The target was bacterial serine acetyltransferase.

Target sequence: MRKKATWCYGSDPWPTILKTLATDGTAAMVLYRFTQAARTHRMPVVEMLLNKATNLAGGCVIGRGADFGPGFVLIHSNGVVINGNVRGGSNVLIEHQVTIGADRRQTPVLGSDLFIGAGAKIVGGVTVGDGARIGANAVVVHDVAPNTTVVGIPAKPVQRREDRAAQAAARPSADETNGSQS

Starting minibinder sequence: LEEILREYEEQAAEAFGNPEAGREFVRFFVRLVFGDDPDEEALLEFLSGEEAKELFPDMVRIMKEVLQN

Computed backbone of the complex, before any changes:
Amino acid sequence: MRKKATWCYGSDPWPTILKTLATDGTAAMVLYRFTQAARTHRMPVVEMLLNKATNLAGGCVIGRGADFGPGFVLIHSNGVVINGNVRGGSNVLIEHQVTIGADRRQTPVLGSDLFIGAGAKIVGGVTVGDGARIGANAVVVHDVAPNTTVVGIPAKPVQRREDRAAQAAARPSADETNGSQS
Amino acid sequence: LEEILREYEEQAAEAFGNPEAGREFVRFFVRLVFGDDPDEEALLEFLSGEEAKELFPDMVRIMKEVLQN
Repeated sequence: MRKKATWCYGSDPWPTILKTLATDGTAAMVLYRFTQAARTHRMPVVEMLLNKATNLAGGCVIGRGADFGPGFVLIHSNGVVINGNVRGGSNVLIEHQVTIGADRRQTPVLGSDLFIGAGAKIVGGVTVGDGARIGANAVVVHDVAPNTTVVGIPAKPVQRREDRAAQAAARPSADETNGSQS
Repeated sequence: LEEILREYEEQAAEAFGNPEAGREFVRFFVRLVFGDDPDEEALLEFLSGEEAKELFPDMVRIMKEVLQN
């Protein structure tokens, strides 16, 4: 019954552009990829306009030069602020209200396979290693080692509880009996 | 202007397999870059340029990938 737009645009194979972009975060992610394409084709005015459209559609501020590999995901785009000099790897997942910003013209360098919790701040010339997890509202001002979870203000490794639990869980692969503890 | 817009629409329609989707995408693209009331001379100049003709296929491909998910 609500297939009026489908009939007006002919038979499916695909839904309207507007419906697809209405999915939370999709418009910002699509427009961000358009911005990267415009940069690749050296169209700086178009890149600027697409970057503005990205930020308006997402309620975010992604700096024009920010560059992320495949699998970059804005889980929720609203309130995200990313400096244009930020570089990230593949599969970087970012919650809402995340800031990745410069300090004294130094910007973070992000690895791959990252989860960045809502409200987290990553500031300055820090390196965030592959597989890191940044806790909600954490303030990262020091490097984060690979496969490390950090929380708090300032962000610190969760060595006393989560790291011990993760290490205990990881050891069961070598011995699956009651010796699963490290 | 109408002729070059039709060329872009046909390219997108071929990629999407749907003429109406092609028209919708070109309208969407124009509104993103130029807003709701584009200067027709500026739009014609832009669409006639080599850079736009190279960029648009990439944008079509990106959108197609999203729509197939």

All structures and outcomes described here were computed, and none was measured by experiment.

Trial 1 made the substitution F28L, and the binder's predicted association with the target was strongly disfavored relative to the starting design. F28, on the binder's second helix, had rested against target L21. The variant could not be placed reliably on the target, so it is only an inference that leucine lacked the reach or flat surface needed here. The starting sequence remained the working design.

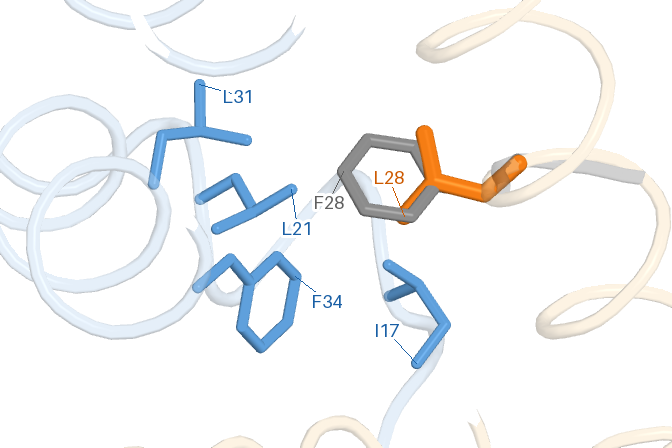
F28L is overlaid on the earlier pose, with the old side chain in gray, the new one in orange, and target I17, L21, L31 and F34 in blue. Here and below, any dashes link polar atoms that lie close in one sampled model; only those that persist from model to model count as bonds in the text.

Trial 2 introduced L55P, and judged against the working design, the variant's modelled hold was far looser. L55, on the binder's fourth helix, had nestled among target A37, A38, H41 and M43. No dependable pose emerged with proline, which probably both removed this packing and disturbed the helix, since it cannot donate a backbone hydrogen bond.

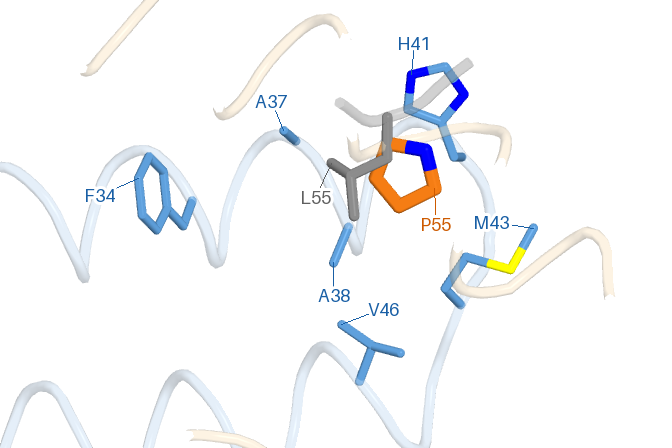
L55P is shown with target A37, A38, H41 and M43.

Trial 3 swapped in F28R and E51Q, and the design ended up a stronger predicted binder. Binder Q51, on the fourth helix, kept glutamate's contact with target M43 and added hydrogen bonding to the backbone of target H41 and R42. An amide can donate hydrogen bonds where a carboxylate cannot, which may explain the gain. Binder R28 left target L21 and only grazed L18, the pose shifted, and binder L32 lost target L31. The substitutions could not be credited separately, and both entered the working design.

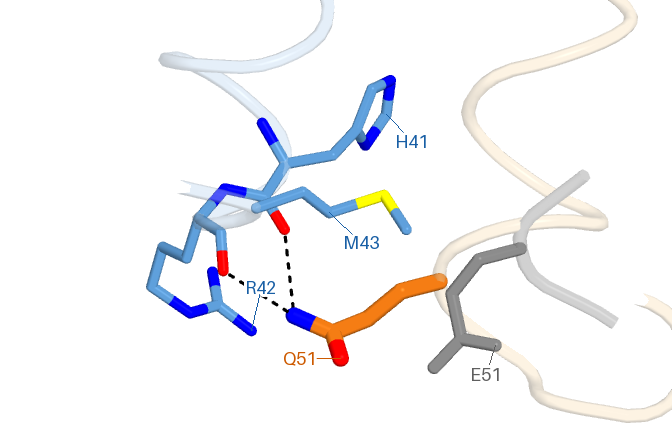
E51Q is shown with target H41, R42 and M43.

In trial 4, following N18L, E24W and L67W, predicted binding was greatly reduced. Binder E24, on the second helix, had lain against target W14, while loop residue N18 and fourth-helix residue L67 had no consistent partner in the working design. The variant gave no trustworthy pose, leaving it unclear which of the new hydrophobic side chains was responsible.

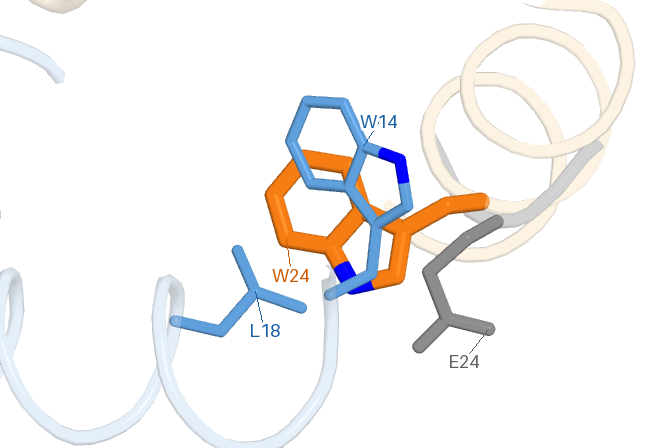
E24W is overlaid on the earlier pose beside target W14 and L18.

For the binder carrying E54K in trial 5, the computed association was favored over the working design. Binder E54, on the fourth helix, had already leaned on target H41. Lysine kept that contact and added a hydrogen bond to H41 through its own backbone. Because that bond did not use the lysine side chain, the benefit may have come from a small change in how the helix sat, or from removing a negative charge in a very acidic binder. K54 was carried forward.

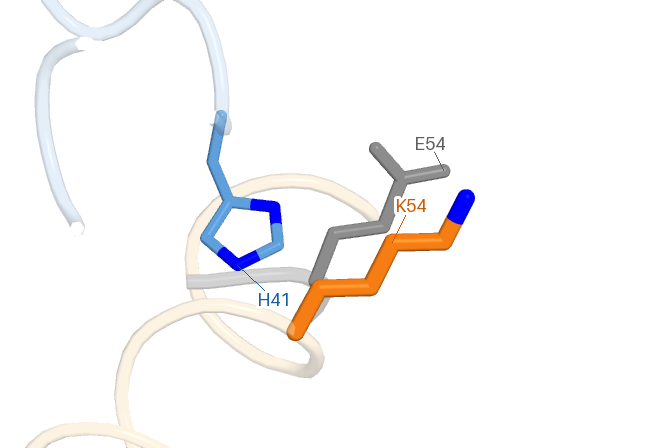
E54K is shown with target H41.

Trial 6 combined N18S, Q51E and L55F, and the predicted hold was neither firmer nor looser than that of the working design. Binder N18 by now touched target P13, and serine did the same. E51 stayed against target M43 but gave up the hydrogen bonding to the H41 and R42 backbone. F55 kept leucine's contacts with target A37, A38, H41 and M43 and also reached V46, so extra packing may have offset the polar loss. The working design was unchanged.

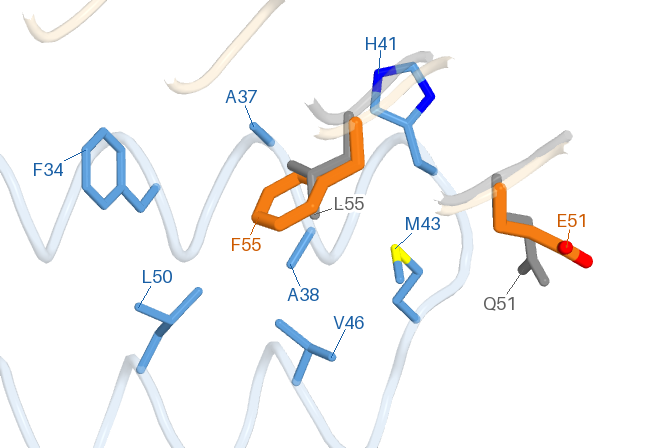
L55F and Q51E are shown with target A37, A38, H41, M43 and V46.

With E24V, L32V and L67F swapped in for trial 7, the design was expected to be a much weaker binder. V24 still met target W14. Binder L32, on the second helix, had sat against target L50, whereas the shorter valine only brushed L49, L50 and A53. F67 kept target I17 but traded W7 for T20, and binder M63 gained target V30. Thinner packing at position 32 and valine's modest helix propensity were plausible causes, though neither was isolated.

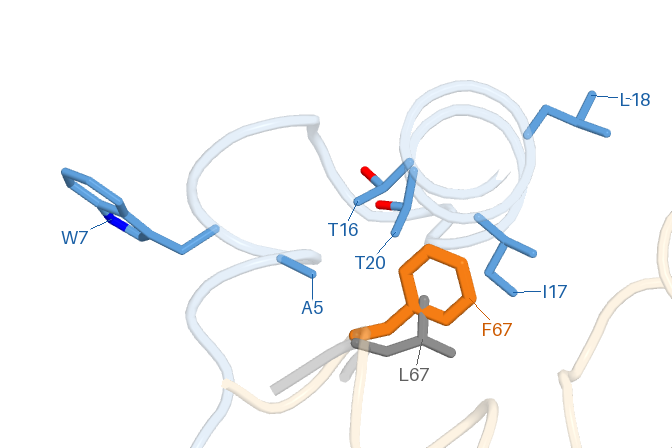
L67F is shown with target W7, I17 and T20 and their neighbors.

Following M63W in trial 8, computed binding fell sharply. Binder M63, on the fourth helix, had contacted target L21, but tryptophan lay against V30 in a shifted pose. Binder F29, L32 and V33 picked up target F34, L31 and L50, respectively, while binder N18, F25 and L32 lost target P13, F34 and L50. The bulky indole apparently did not fit where methionine had, and pushed the binder into a less favorable arrangement.

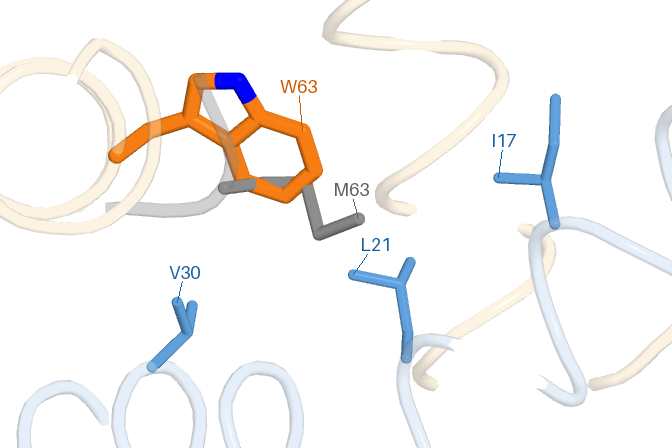
M63W is shown with target I17, L21 and V30.

Trial 9 paired N18Y with M63R, and the predicted association was heavily disfavored relative to the working design. Binder N18 had touched target P13, and M63 target L21, but the variant had no reliable placement for comparison. A charged arginine would be costly to bury against leucine, although the larger loop residue may also have contributed.

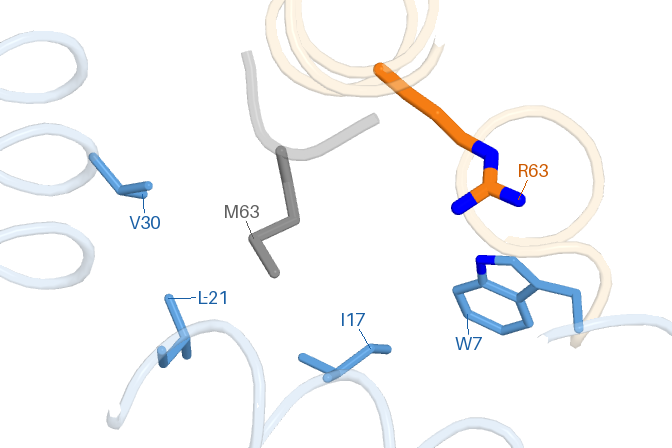
M63R is overlaid on the earlier pose near target W7, I17, L21 and V30.

Trial 10 made F16I, N18V and D58H, and the modelled hold was much looser than the working design's. Binder F16, on the first helix, had only skimmed target W7, N18 had met target P13, and D58, on the fourth helix, had hydrogen-bonded to target H41. Aspartate is a good acceptor for a histidine side chain, so losing that pairing was one possible cause, but the variant's pose was too uncertain to tell.

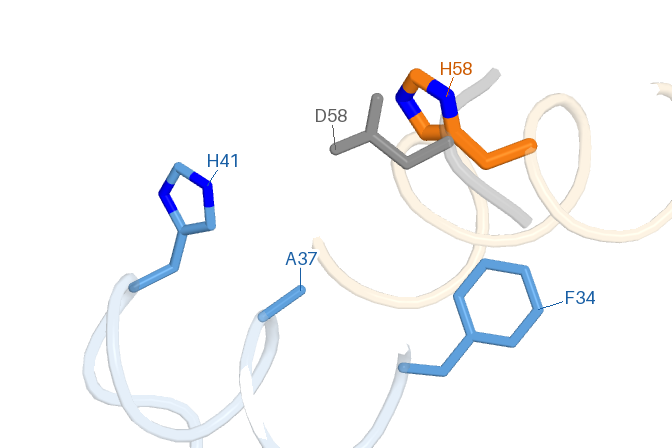
D58H is shown with target F34, A37 and H41.

Swapping in F46I and D58P in trial 11 left a far weaker predicted binder. F46, on the binder's third helix, had covered target M43 and V46, and D58 had supplied the hydrogen bond to target H41. No convincing complex was obtained. Isoleucine offers less surface than a phenyl ring, and proline would both remove the acceptor and strain the fourth helix, so either could have done the damage.

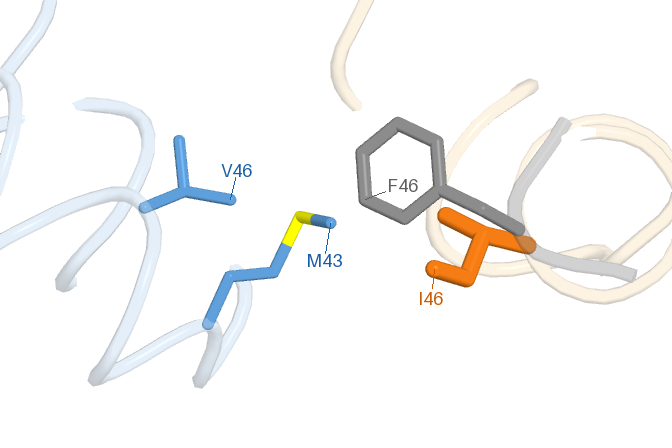
F46I is overlaid on the earlier pose beside target M43 and V46.

After I62V in trial 12, predicted binding was greatly reduced. Binder I62, on the fourth helix, had pressed against target R33 and F34. Valine kept F34 but contacted V30 in place of R33. The side chains differ by just a methylene group, which suggested that this position depended on closely filling the space along the target helix, and that hydrophobicity alone was not enough.

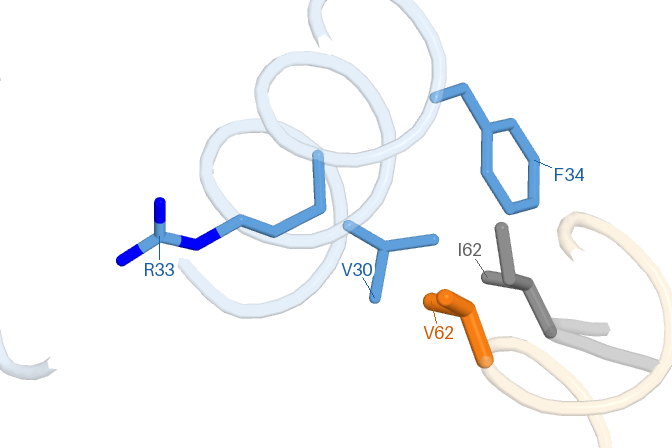
I62V is shown with target V30, R33 and F34.

For the binder carrying N18S and Q51E in trial 13, the computed association was strongly disfavored relative to the working design. Binder N18 had touched target P13, and Q51 had contacted target M43 and bonded to the H41 and R42 backbone. The variant found no reliable pose, plausibly because the amide donor was gone. Trial 6 had carried the same pair plus L55F and had held level, so phenylalanine at 55 evidently compensated in that background.

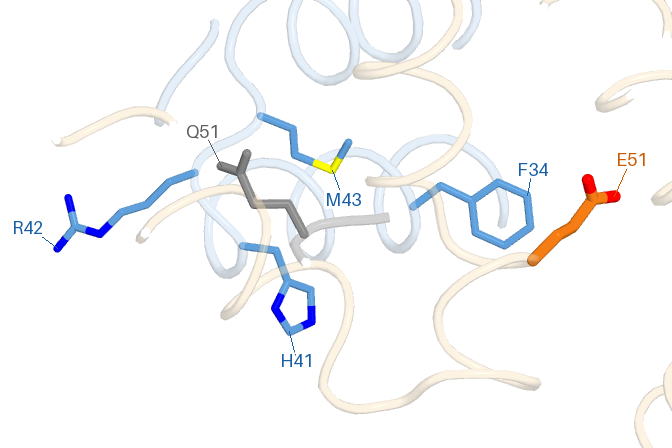
Q51E is overlaid on the earlier pose near target H41, R42 and M43.

Trial 14 changed the fourth helix with M59L, M63Q and L67M, and the expected hold was far looser than that of the working design. Binder M59 had lain against target F34, M63 against L21, and L67 against W7 and I17. The variant could not be positioned with confidence. Glutamine put a polar group into this hydrophobic stripe, but its effect could not be separated from the shape changes on either side.

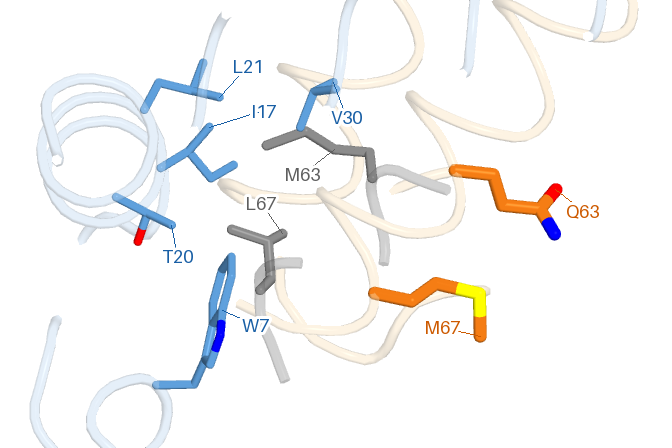
M63Q and L67M are overlaid on the earlier pose with target W7, I17, T20, L21 and V30.

Trial 15 swapped in E24R, F25N and R28P, and the design came out a much weaker binder in the prediction. Binder position 24 left target W14 for a salt bridge with D12, position 25 moved from target F34 to I17, and P28 lost arginine's light touch on target W14 and L18. As the pose shifted, binder K54 and D58 gained target M43 and A37, while binder N18, L32 and F46 lost target P13, L50 and M43. The salt bridge presumably could not repay the lost aromatic packing and a proline within the second helix.

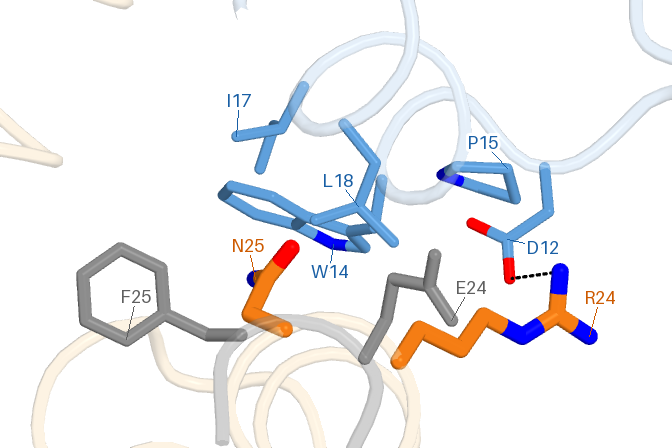
E24R and F25N are shown with target D12, W14 and I17, with the old binder overlaid on the new pose.

Following M63L in trial 16, modelled binding was reduced. Leucine still contacted target L21, and binder F25 gained target W14, so the contacts did not explain the decline. The penalty was smaller than for tryptophan, consistent with a site that preferred a flexible, unbranched hydrophobic chain and tolerated branching better than bulk.

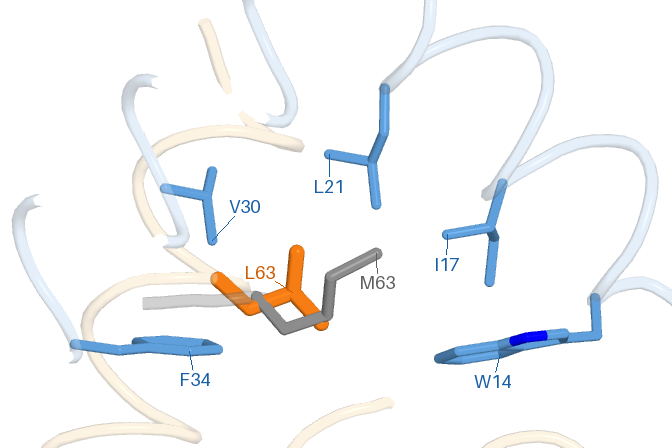
M63L is shown with target W14, I17, L21, V30 and F34.

With L32R and F46T in trial 17, the predicted association was strongly disfavored relative to the working design. Binder L32 had met target L50, and F46 target M43 and V46, together covering a hydrophobic stretch. No dependable pose remained. A charged side chain and a small polar one were both likely poor matches for that surface, though their shares of the loss were unknown.

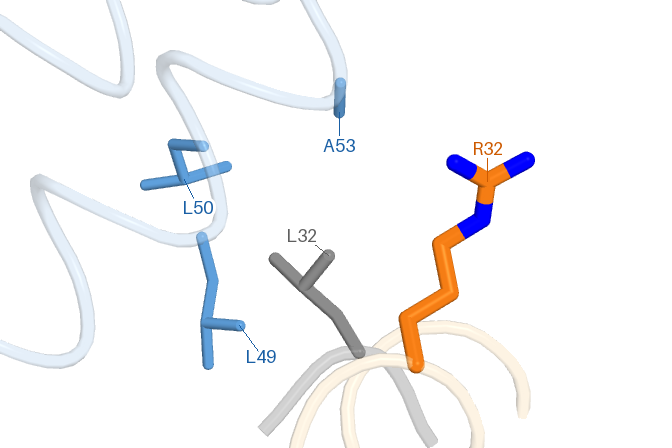
L32R is overlaid on the earlier pose beside target L49, L50 and A53.

Trial 18 combined R28F, L43V and V66E, and judged against the working design, the predicted hold was firmer. Binder R28 had only grazed target W14 and L18, whereas phenylalanine settled against W14, P15 and F34. E66, on the fourth helix, kept valine's contact with target V30 and extended to L21 and T26, perhaps through its methylene groups. Position 43, on the third helix, had no persistent contact before or after. The pose shifted: binder L5 gained target W7, F16 gained I17, E24 moved from W14 to P15, and N18 left P13. Aromatic packing at 28 was a plausible contributor but was not isolated, and all three substitutions were kept.

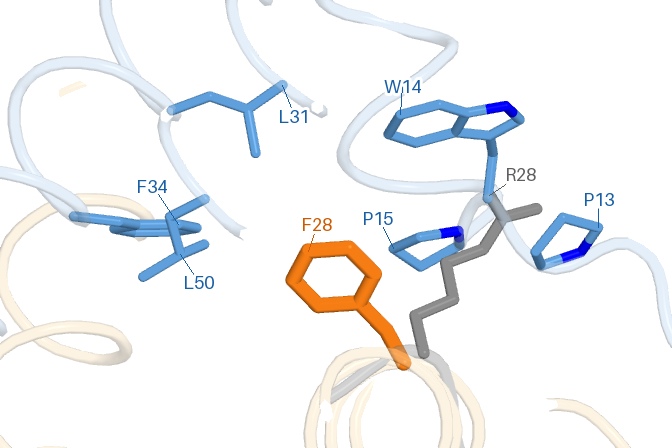
R28F is shown with target W14, P15 and F34 and their neighbors, with the old binder overlaid on the new pose.

The design from trial 18 was the best overall, with a confidently modelled interface and predicted binding far better than at the start. It differed from the starting sequence by L43V, E51Q, E54K and V66E, position 28 having returned to phenylalanine.

Final sequence: LEEILREYEEQAAEAFGNPEAGREFVRFFVRLVFGDDPDEEAVLEFLSGEQAKKLFPDMVRIMKEELQN

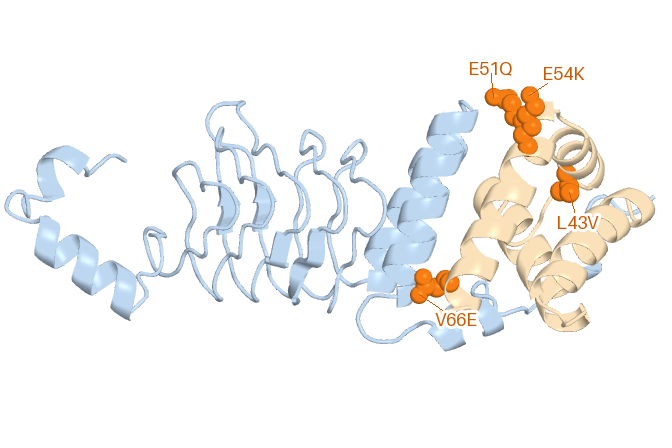
The final complex is shown with the target in pale blue, the binder in pale orange, and the side chains that differ from the start as orange spheres.

The predictions favored a binder with a closely fitted hydrophobic face. Binder F25, F28, M59, I62 and M63 gathered around target F34, with M63 and L67 covering target I17 and L21 and E66 lying against L21, T26 and V30. Single substitutions supported phenylalanine over leucine at 28, isoleucine over valine at 62, and methionine over leucine or tryptophan at 63. The target surface from A37 to L50 was matched by large nonpolar side chains at binder 32, 46 and 55, with room for phenylalanine at 55.

Around target H41 and R42, the predictions favored hydrogen-bonding partners, glutamine at binder 51 and aspartate at 58, along with lysine over glutamate at 54. In the final model, binder E24 also bonded to target T16, and binder L5, R27, V30, R31, D37, P38 and E40 engaged the target's N-terminal segment, although that group was never varied. The changes to avoid were prolines in the interface helices, smaller side chains at closely packed positions, and polar or charged residues at binder 25, 32, 46 and 63, with the last caution resting only on combined substitutions.